# Designing a nanobody against a Serratia LuxR-type protein

The target is an HTH luxR-type domain-containing protein from Serratia, possibly just one domain of it. The nanobody is modelled on a mostly helical site that mixes aromatic, small and charged side chains.

Target sequence: MINQKRYRVAVVSPCRFFQAGIWALLNTHSLLRVWHCQKAAEAQWYLDAQPVDVLVMSLHVGQQADLLLALRFIQQVRISFPGVALMVILDDPIPYLVTRLRRLGVRHIVDLGQPLVMWHAQLRQILLGEDSRAGCTLPGCDEETLSMGERQVVEYLIQGMTPAEIAALTRRSIKTISTQKGIAMHKLGIRHYAQLIAIQSVFTDSWLPHDGVQMVGELTPSLWYYC

Starting nanobody: QVQLVESGGGLVQAGGTLKLSCAASGSISSDYYMAWYRQAPGKQRELVASILDSGRTYYADSVKGRFTISKDNAENTLYLRMNSLKPEDTAVYYCKASIFSARIVGTYWGQGTQVTVSS

Backbone model:
């Protein structure tokens, strides 16, 4: 019996060239119907108006002003549309971010820079309801291993404090602060200060689930550092 | 926090016209959509019409050509003009806003307004 079902795919990306590239890739499959969205509300609009089988979402980590908003949208989709398969494409798969996405229940997290053949394999996996294979998995991190001192250093760095300022404030040596910074960045899988800034809203957020952390009061966007 | 208050429901004869309003209080960003849903007794809540912040609209097939969704950005008010009403349009009509801004992320519902179309 010939299957004539067309899989309905919504693609969310602010970059029109990326949308065209993904559509060209997806258009090699005659069984797909693809919708292109630039913003979360447009994607939600499609999800509310008609059945969607797969949501593909690109996150441009260093250029996305509102990474926390993207993760909150993903959480909404996981809650409101549990039957929709979700693929998240990262231009910079920072291990900390990969772990946070996995905790939201995202099973298909993809490196934008991967070879073309891997794209076809992962598309097949998500359409068939399969888990990502080991060759397609990205490394995560274990933020549970951050010491209290290491976490404190990261929080101050995100606020724009220098190691010297942190040392003075916490009554620790500059050498201790530098060591704690290095260990924390390694544990989070962060190689550059720009990556730390890119994830700051997610790292300081108490609304999204992460290991052992419960929400502590209500925060405004302008007070990302628990003021 | 966004609050939605519907008004304009009531009893109308078949073939008649009603205009529903939904006043939104609070801050609404540039990344949102608003919608009208309805729920008849014993049925699931269904989408009737929706409008993006860009002005693009969607209508359910059952109301296409008879209903018109619009918004007044100056008054933060969503409208549903319902023409050629039928008894099967009888339902509680709900206003919905889905908002995706740094200050507000979520979906908000009004309390509903009853529309009854007599045959």
């Amino acid at each position: 019996m010939i299957n004539q079902k067309r899989y309905r795919v919504a693609v969310v990306s602010p970059c029109r060239f990326f949308q065209a590239g993904i559509w060209a890739l997806l258009n090699t499959h005659s069984l797909l119907r693809v919708w292109h969205c630039q913003k979360a509300a447009e994607a939600q609009w499609y999800l509310d108006a008609q059945p969607v089988d797969v949501l593909v979402m690109s996150l441009h980590v260093g250029q996305q002003a509102d990474l926390l908003l993207a993760l909150r949208f993903i959480q909404q989709v996981r809650i409101s549309f549990p039957g929709v398969a979700l693929m998240v494409i990262l231009d910079d798969p920072i291990p900390y971010l990969v772990t946070r996405l996995r905790r939201l229940g995202v099973r298909h997290i993809v490196d934008l820079g991967q070879p073309l053949v891997m794209w076809h394999a992962q598309l097949r996996q998500i359409l068939l309801g399969e888990d990502s294979r080991a060759g397609c998995t990205l490394p995560g991190c274990d933020e549970e291993t951050l010491s209290m001192g290491e976490r404190q250093v990261v929080e101050y760095l995100i606020q724009g404090m220098t190691p010297a300022e942190i040392a003075a404030l916490t009554r620790r040596s500059i050498k201790t602060i530098s060591t704690q910074k290095g260990i924390a960045m390694h544990k989070l899988g962060i190689r550059h200060y720009a990556q730390l800034i890119a994830i700051q809203s997610v790292f300081t957020d108490s609304w999204l689930p992460h290991d052992g952390v419960q929400m502590v009061g209500e925060l405004t966007p302008s007070l990302w550092y628990y003021c | 926090q966004v609050q939605l208050v519907e008004s304009g429901g009531g009893l109308v004869q078949a073939g008649g016209t009603l205009k529903l309003s939904c006043a939104a209080s609070g801050s609404i960003s540039s990344d949102y959509y608003m919608a009208w849903y309805r729920q008849a007794p014993g049925k699931q809540r269904e989408l009737v019409a929706s409008i993006l912040d860009s002005g693009r609209t969607y209508y359910a097939d059952s109301v296409k050509g008879r209903f018109t969704i619009s918004k007044d950005n100056a008054e933060n008010t969503l409208y549903l003009r319902m023409n050629s009403l039928k008894p099967e349009d009888t339902a509680v009509y709900y206003c919905k806003a889905s908002i995706f801004s740094a200050r507000i992320v979520g979906t908000y519902w009004g309390q509903g307004t009853q529309v009854t179309v007599s045959s």

All structures and outcomes here are computed predictions, not measurements. Numbering is sequential along each chain and follows no antibody scheme. Each step makes substitutions in the reference, the best binder so far.

## CDR contacts from Lys39 to Ala49 of the target

Is the p.Ser30Asp, p.Tyr58Lys variant a weaker or stronger partner for the target?

Stronger, by prediction, and it becomes the reference. In CDR1, Ser30 only grazes target Lys39, whereas Asp30 makes a backbone hydrogen bond to it. In CDR2, Lys58 lies against target Trp45 and Ala49 as the tyrosine does, presumably using its hydrocarbon stem. Either substitution could supply the gain.

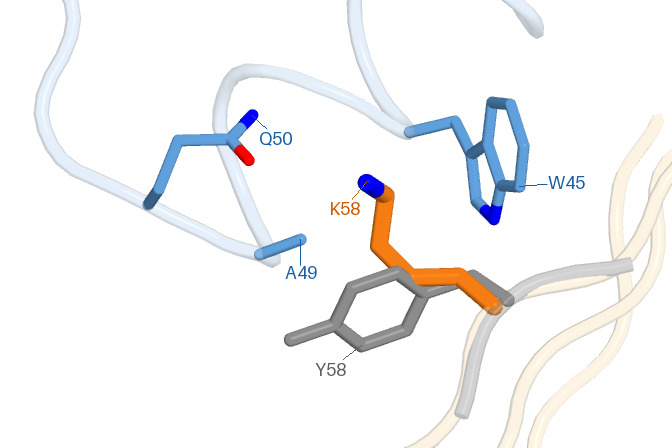
The p.Tyr58Lys site is shown with the old side chain gray, the new one orange, and target Trp45, Ala49 and Gln50 blue. Dashes in these pictures mark polar contacts in a single prediction; some don't hold up in repeat predictions, and the text doesn't count them.

Tighter or looser binding after p.Asp31Asn, p.Phe100Tyr and p.Thr107Ile?

Neither, really, as modelled, so the reference stays. Asn31 adds a hydrogen bond to the backbone of target Ala40. In CDR3, Tyr100 hydrogen-bonds to target Gln44 and Ile107 reaches target Gln76. Binder Asp30 loses its backbone bond, which may offset these additions.

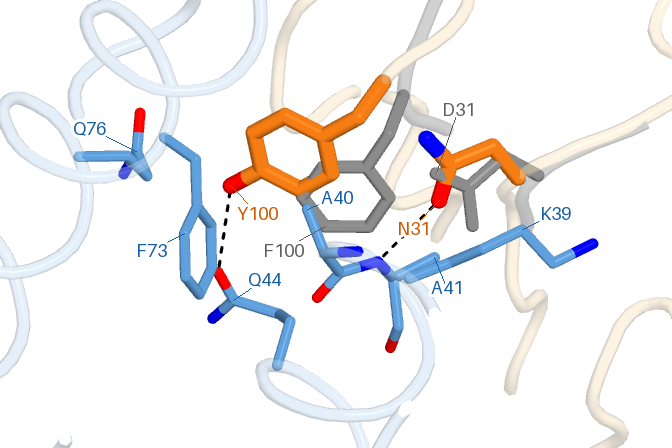
Target Lys39, Ala40, Gln44 and Phe73 accompany p.Phe100Tyr and p.Asp31Asn.

With p.Arg56Phe, p.Thr107Phe and p.Tyr108Asn in the binder, is the complex more or less stable?

Much less stable in the prediction. Arg56 in CDR2 forms a salt bridge with target Glu42 and a hydrogen bond to Tyr46; phenylalanine keeps only the contact with target Trp45. Phe107 finds target Gln44, Gln76 and Cys227, Asn108 makes no lasting contact, and the binder shifts. The lost charge pair is a plausible cause.

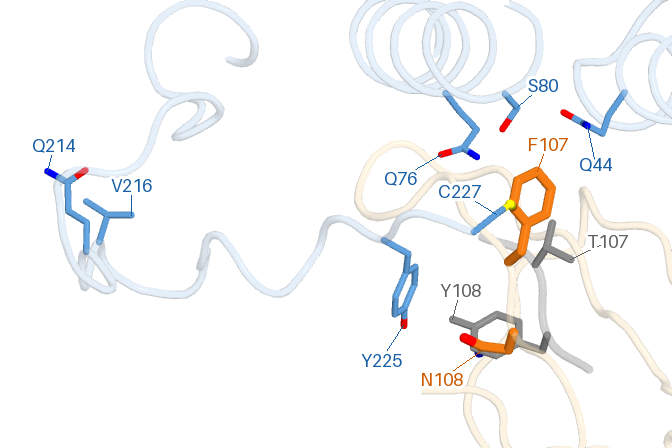
Here p.Thr107Phe and p.Tyr108Asn appear with target Gln44, Gln76 and Cys227.

Is the effect of p.Leu52Ile and p.Arg56Asn on affinity enhancing, neutral or detrimental?

Strongly detrimental, as computed. In CDR2, Ile52 branches closer to the backbone than leucine and loses touch with target Ala41. The short, neutral Asn56 gives up the bonds to target Glu42 and Tyr46, and binder Asp30 loses its backbone bond. Suspicion again falls on the missing charge, though it is not tested alone.

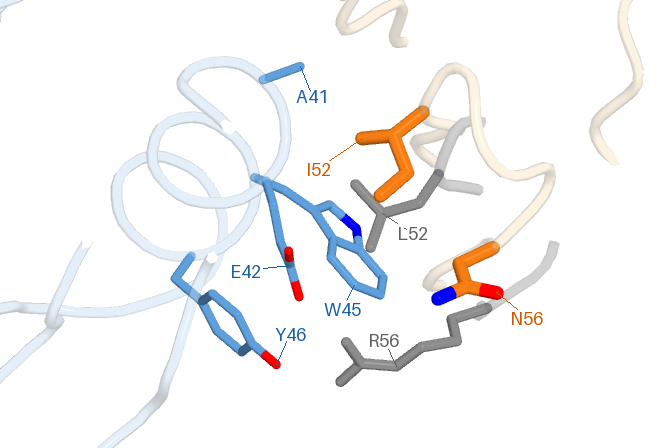
Target Ala41, Glu42, Trp45 and Tyr46 are drawn with p.Leu52Ile and p.Arg56Asn.

## CDR3 and the surface around target Trp45

Do p.Ser101Tyr, p.Ile104Leu and p.Gly106Ser make a weaker or stronger partner?

A far weaker one is predicted. These CDR3 positions at most brush target Leu69, Arg72 and Gln76, before or after. Elsewhere, binder Arg103 gains a backbone hydrogen bond to target Arg72, while binder Asp53 loses a salt bridge with target Lys39. The local contacts do not explain so large a drop.

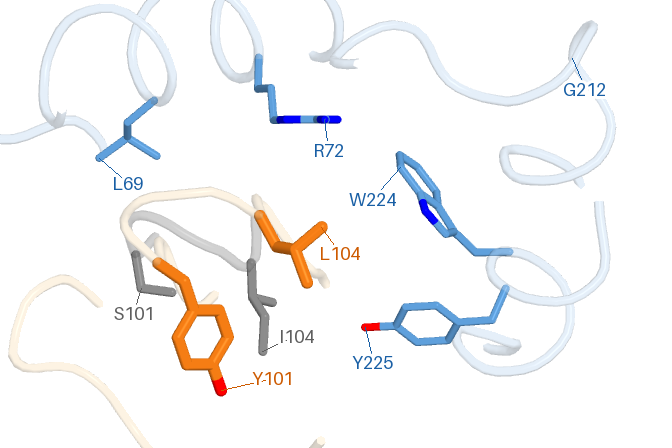
This view shows p.Ile104Leu and p.Ser101Tyr with target Leu69 and Arg72.

Does binding tighten or loosen with p.Asp30Phe, p.Tyr33Phe and p.Phe100Tyr?

It is expected to loosen greatly. Phe30 lets go of target Lys39, Phe33 lacks the hydroxyl that bonds to target Asp48, and the binder moves. Tyr100 again bonds to target Gln44. Since that tyrosine also occurs in a neutral step, the two CDR1 substitutions are the likelier causes.

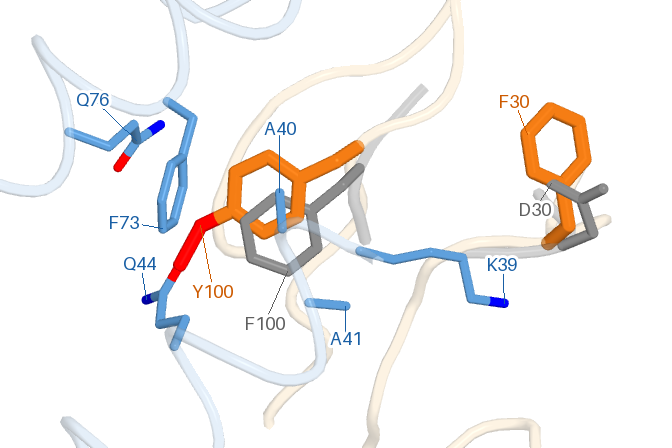
Here p.Phe100Tyr and p.Asp30Phe appear with target Lys39, Gln44 and Phe73.

If p.Leu52Gly, p.Gly106Gln and p.Tyr108Glu go in, is the complex more or less stable?

Far less stable, by prediction, and the binder cannot be placed reliably. In the reference, Leu52 covers target Ala41, Glu42 and Trp45, while the two CDR3 positions contribute little contact. Glycine may leave a hole in that packing, but the new contacts are unknown.

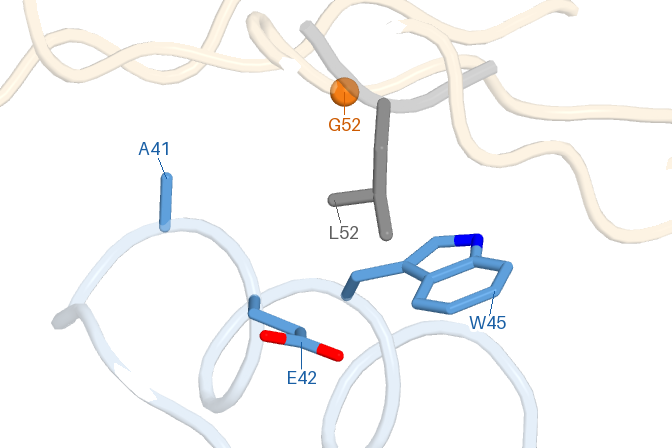
Target Ala41, Glu42 and Trp45 are drawn with p.Leu52Gly.

How do p.Tyr33Gln, p.Ala102Asp and p.Ile104Thr rate for affinity: enhancing, neutral or detrimental?

Highly detrimental, as modelled. Gln33 keeps the hydrogen bond to target Asp48 and the contact with Trp45, but loses the ring's packing against Gln44 and Asp48. Asp102 puts a charge near hydrophobic target Leu69, and Thr104 stays clear. Nonpolar packing may matter more at binder position 33 than the hydrogen bond does.

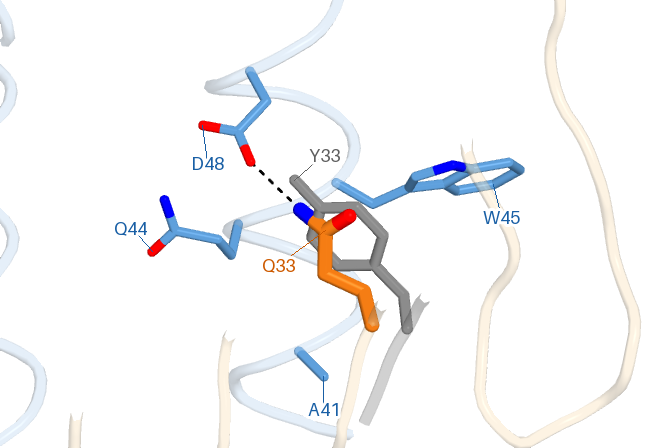
This view shows p.Tyr33Gln with target Gln44, Trp45 and Asp48.

## Polar contacts at target Glu42, Gln44 and Asp48

Is the p.Ser98Asn, p.Arg103Ala variant a weaker or stronger partner?

Weaker, the prediction suggests. In CDR3, Asn98 rests against target Gln44, which serine only skims, and position 103 hardly meets target Arg72 as either arginine or alanine. These contacts offer no clear reason for the decline.

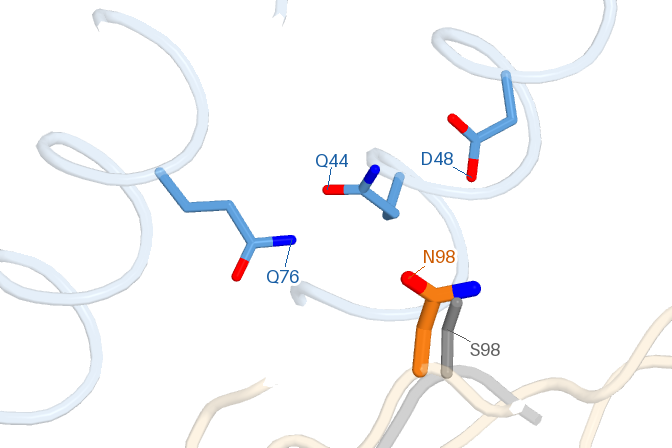
Target Gln44, Asp48 and Gln76 accompany p.Ser98Asn.

Tighter or looser after p.Ser50Thr, p.Lys96Arg and p.Gly106Arg?

Predicted binding is about the same, and the reference stands. Thr50 in CDR2 preserves the hydrogen bond to target Trp45, and Arg96 in CDR3 preserves the salt bridge with target Asp48, as suits two conservative replacements. Arg106 reaches target Gly212, and CDR3 adds contacts with target Ala65 and Arg72, without net benefit.

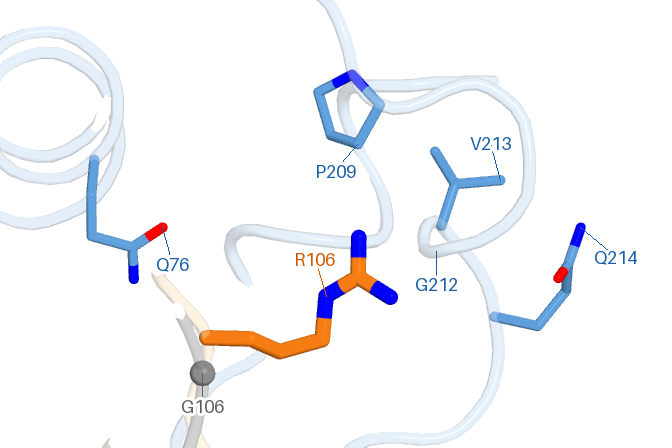
Here p.Gly106Arg appears with target Gln76 and Gly212.

Do p.Arg56Lys, p.Arg103Ala and p.Gly106Ala leave the complex more or less stable?

More stable, as computed, and all three enter the reference. Lys56 retains the salt bridge with target Glu42 and the packing against Trp45, but drops the hydrogen bond to target Tyr46. Beside the phenylalanine and asparagine results, this suggests that positive charge is what counts here. Neither alanine makes appreciable contact, and the source of the gain is unresolved.

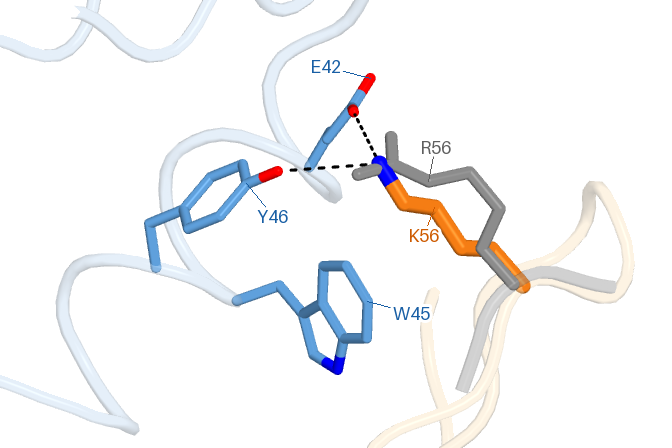
Target Glu42, Trp45 and Tyr46 are drawn with p.Arg56Lys.

## The central helix and its flanks

Are p.Ser50Phe, p.Thr57Tyr and p.Val105His enhancing, neutral or detrimental for affinity?

Severely detrimental in the prediction, with no dependable binding arrangement. In the reference, Ser50 hydrogen-bonds to target Trp45, Thr57 grazes that residue, and Val105 nestles against target Arg72, Phe73 and Gln76. All three replacements are bulkier, so crowding is a reasonable guess.

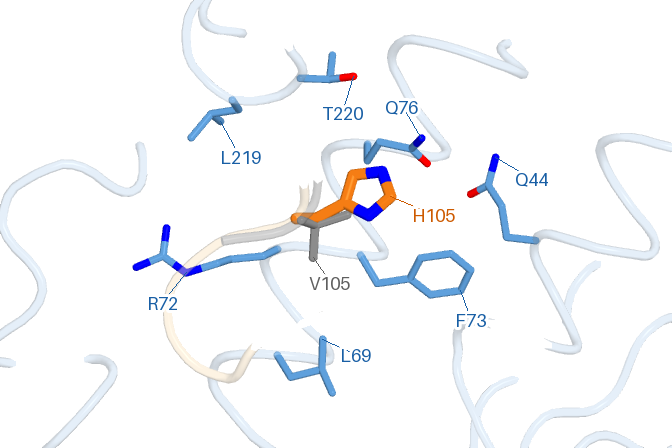
Laid onto the reference's pose, p.Val105His is shown with target Arg72, Phe73 and Gln76.

Do p.Asp31Asn and p.Lys58Leu give a weaker or stronger partner?

Apparently neither, as modelled, and they are not kept. Asn31 still touches target Lys39 but loses the hydrogen bonds to the backbone of Ala40 and Ala41. Leu58 keeps target Trp45 and releases Ala49, while binder Tyr33 loses its packing against target Asp48. Both substituted positions seem tolerant.

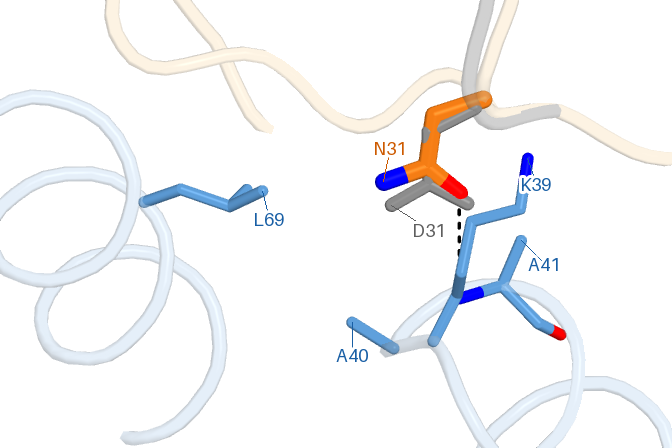
Target Lys39, Ala40 and Ala41 accompany p.Asp31Asn.

Is binding tighter or looser after p.Tyr33Glu, p.Ser50Asp and p.Leu52His?

Much looser, by prediction, and no trustworthy complex emerges. All three original residues meet target Trp45. Polar replacements probably strip away its nonpolar cover, and Glu33 may also repel target Asp48.

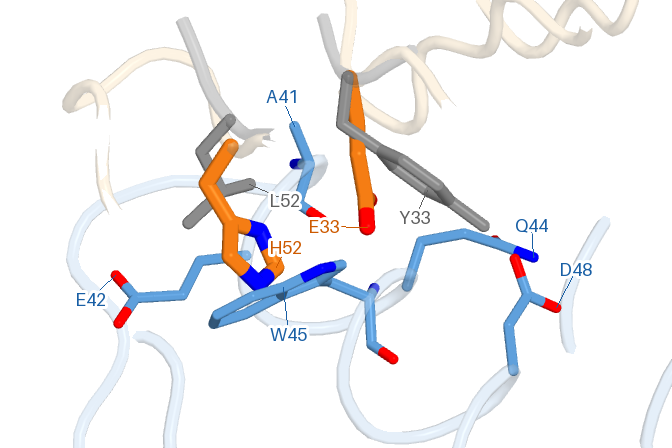
Placed on the reference's pose, p.Tyr33Glu and p.Leu52His appear with target Glu42, Trp45 and Asp48.

With p.Ile28Leu, p.Tyr33Leu and p.Ser98Asn, is the complex more or less stable?

It is predicted to be more stable and becomes the reference. Leu33 packs against target Gln44 and Trp45 without bonding to Asp48, so that bond appears dispensable. Asn98 meets target Gln44, and Leu28 has no lasting contact. Binder Asp31 and Lys58 gain packing against target Ala41 and Tyr46 respectively, while binder Asp30 loses its backbone bond. Asn98 and Ala103, unfavorable as a pair earlier, now coexist, suggesting that their effect depends on the surrounding sequence.

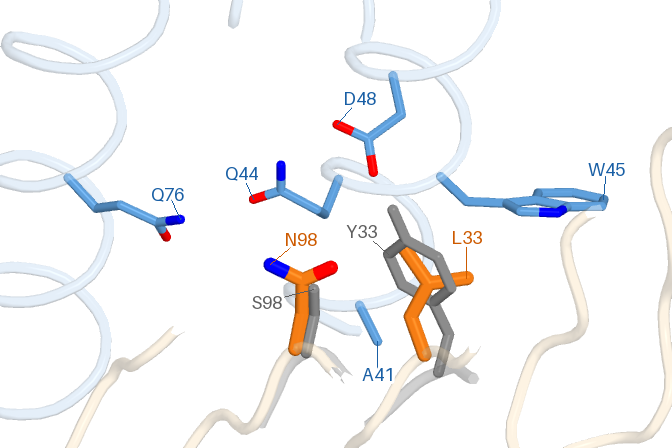
This view shows p.Tyr33Leu and p.Ser98Asn with target Gln44, Trp45 and Asp48.

Is the effect of p.Lys58Met and p.Ser101Thr enhancing, neutral or detrimental?

Neutral for computed affinity, so the reference holds. Met58 covers target Trp45, Tyr46 and Ala49 as lysine does, implying that charge is unnecessary there. Thr101, like serine, only brushes target Leu69 and Arg72. Binder Asp30 and Asp53 regain bonds to target Lys39, while binder Asp31 loses packing against target Ala41.

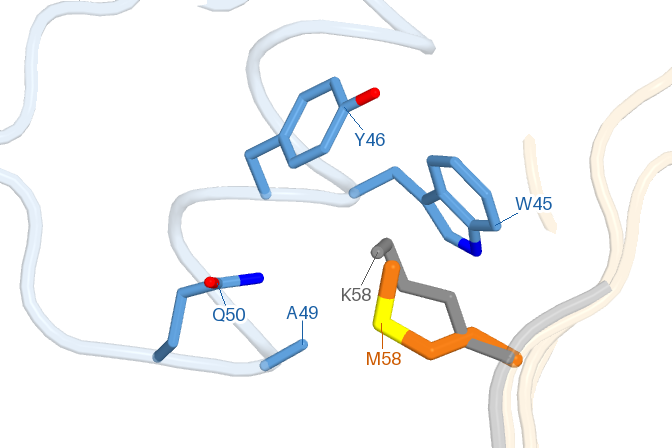
Target Trp45, Tyr46 and Ala49 are drawn with p.Lys58Met.

## The whole interface

The best design carries p.Ile28Leu, p.Ser30Asp, p.Tyr33Leu, p.Arg56Lys, p.Tyr58Lys, p.Ser98Asn, p.Arg103Ala and p.Gly106Ala. Its interface is modelled with confidence, and it is predicted to bind far better than the starting nanobody.

Its sequence: QVQLVESGGGLVQAGGTLKLSCAASGSLSDDYLMAWYRQAPGKQRELVASILDSGKTKYADSVKGRFTISKDNAENTLYLRMNSLKPEDTAVYYCKANIFSAAIVATYWGQGTQVTVSS

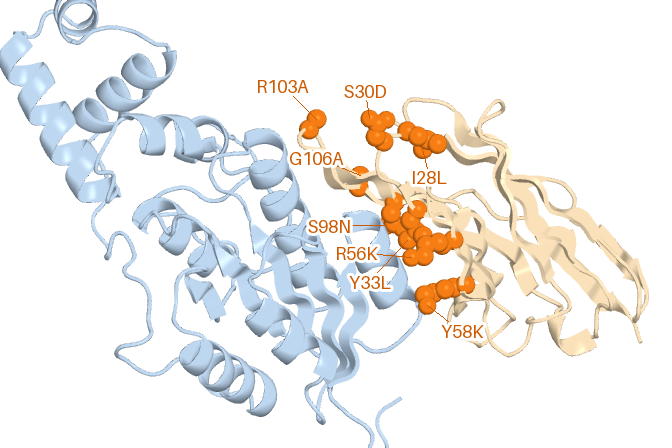
The final complex shows the target in pale blue, the binder in pale orange and the changed side chains as orange spheres.

The predictions favor a binder that surrounds target Trp45, with leucines at 33 and 52, a small hydroxyl side chain at 50, and lysine, leucine or methionine at 58. They also favor positive charges at binder positions 56 and 96, facing target Glu42 and Asp48. In CDR3, an aromatic ring at 100 covers target Ala40, Ala41, Gln44 and Phe73, while Val105 extends the packing to target Arg72 and Gln76.

Because substitutions come in groups, each preference is an inference. The predictions argue against removing the binder's charge at 56, putting polar residues such as glutamine or glutamate at 33, replacing Leu52, or placing bulk or charge at 50. Extra contacts from binder positions 106 and 107 bring no evident benefit.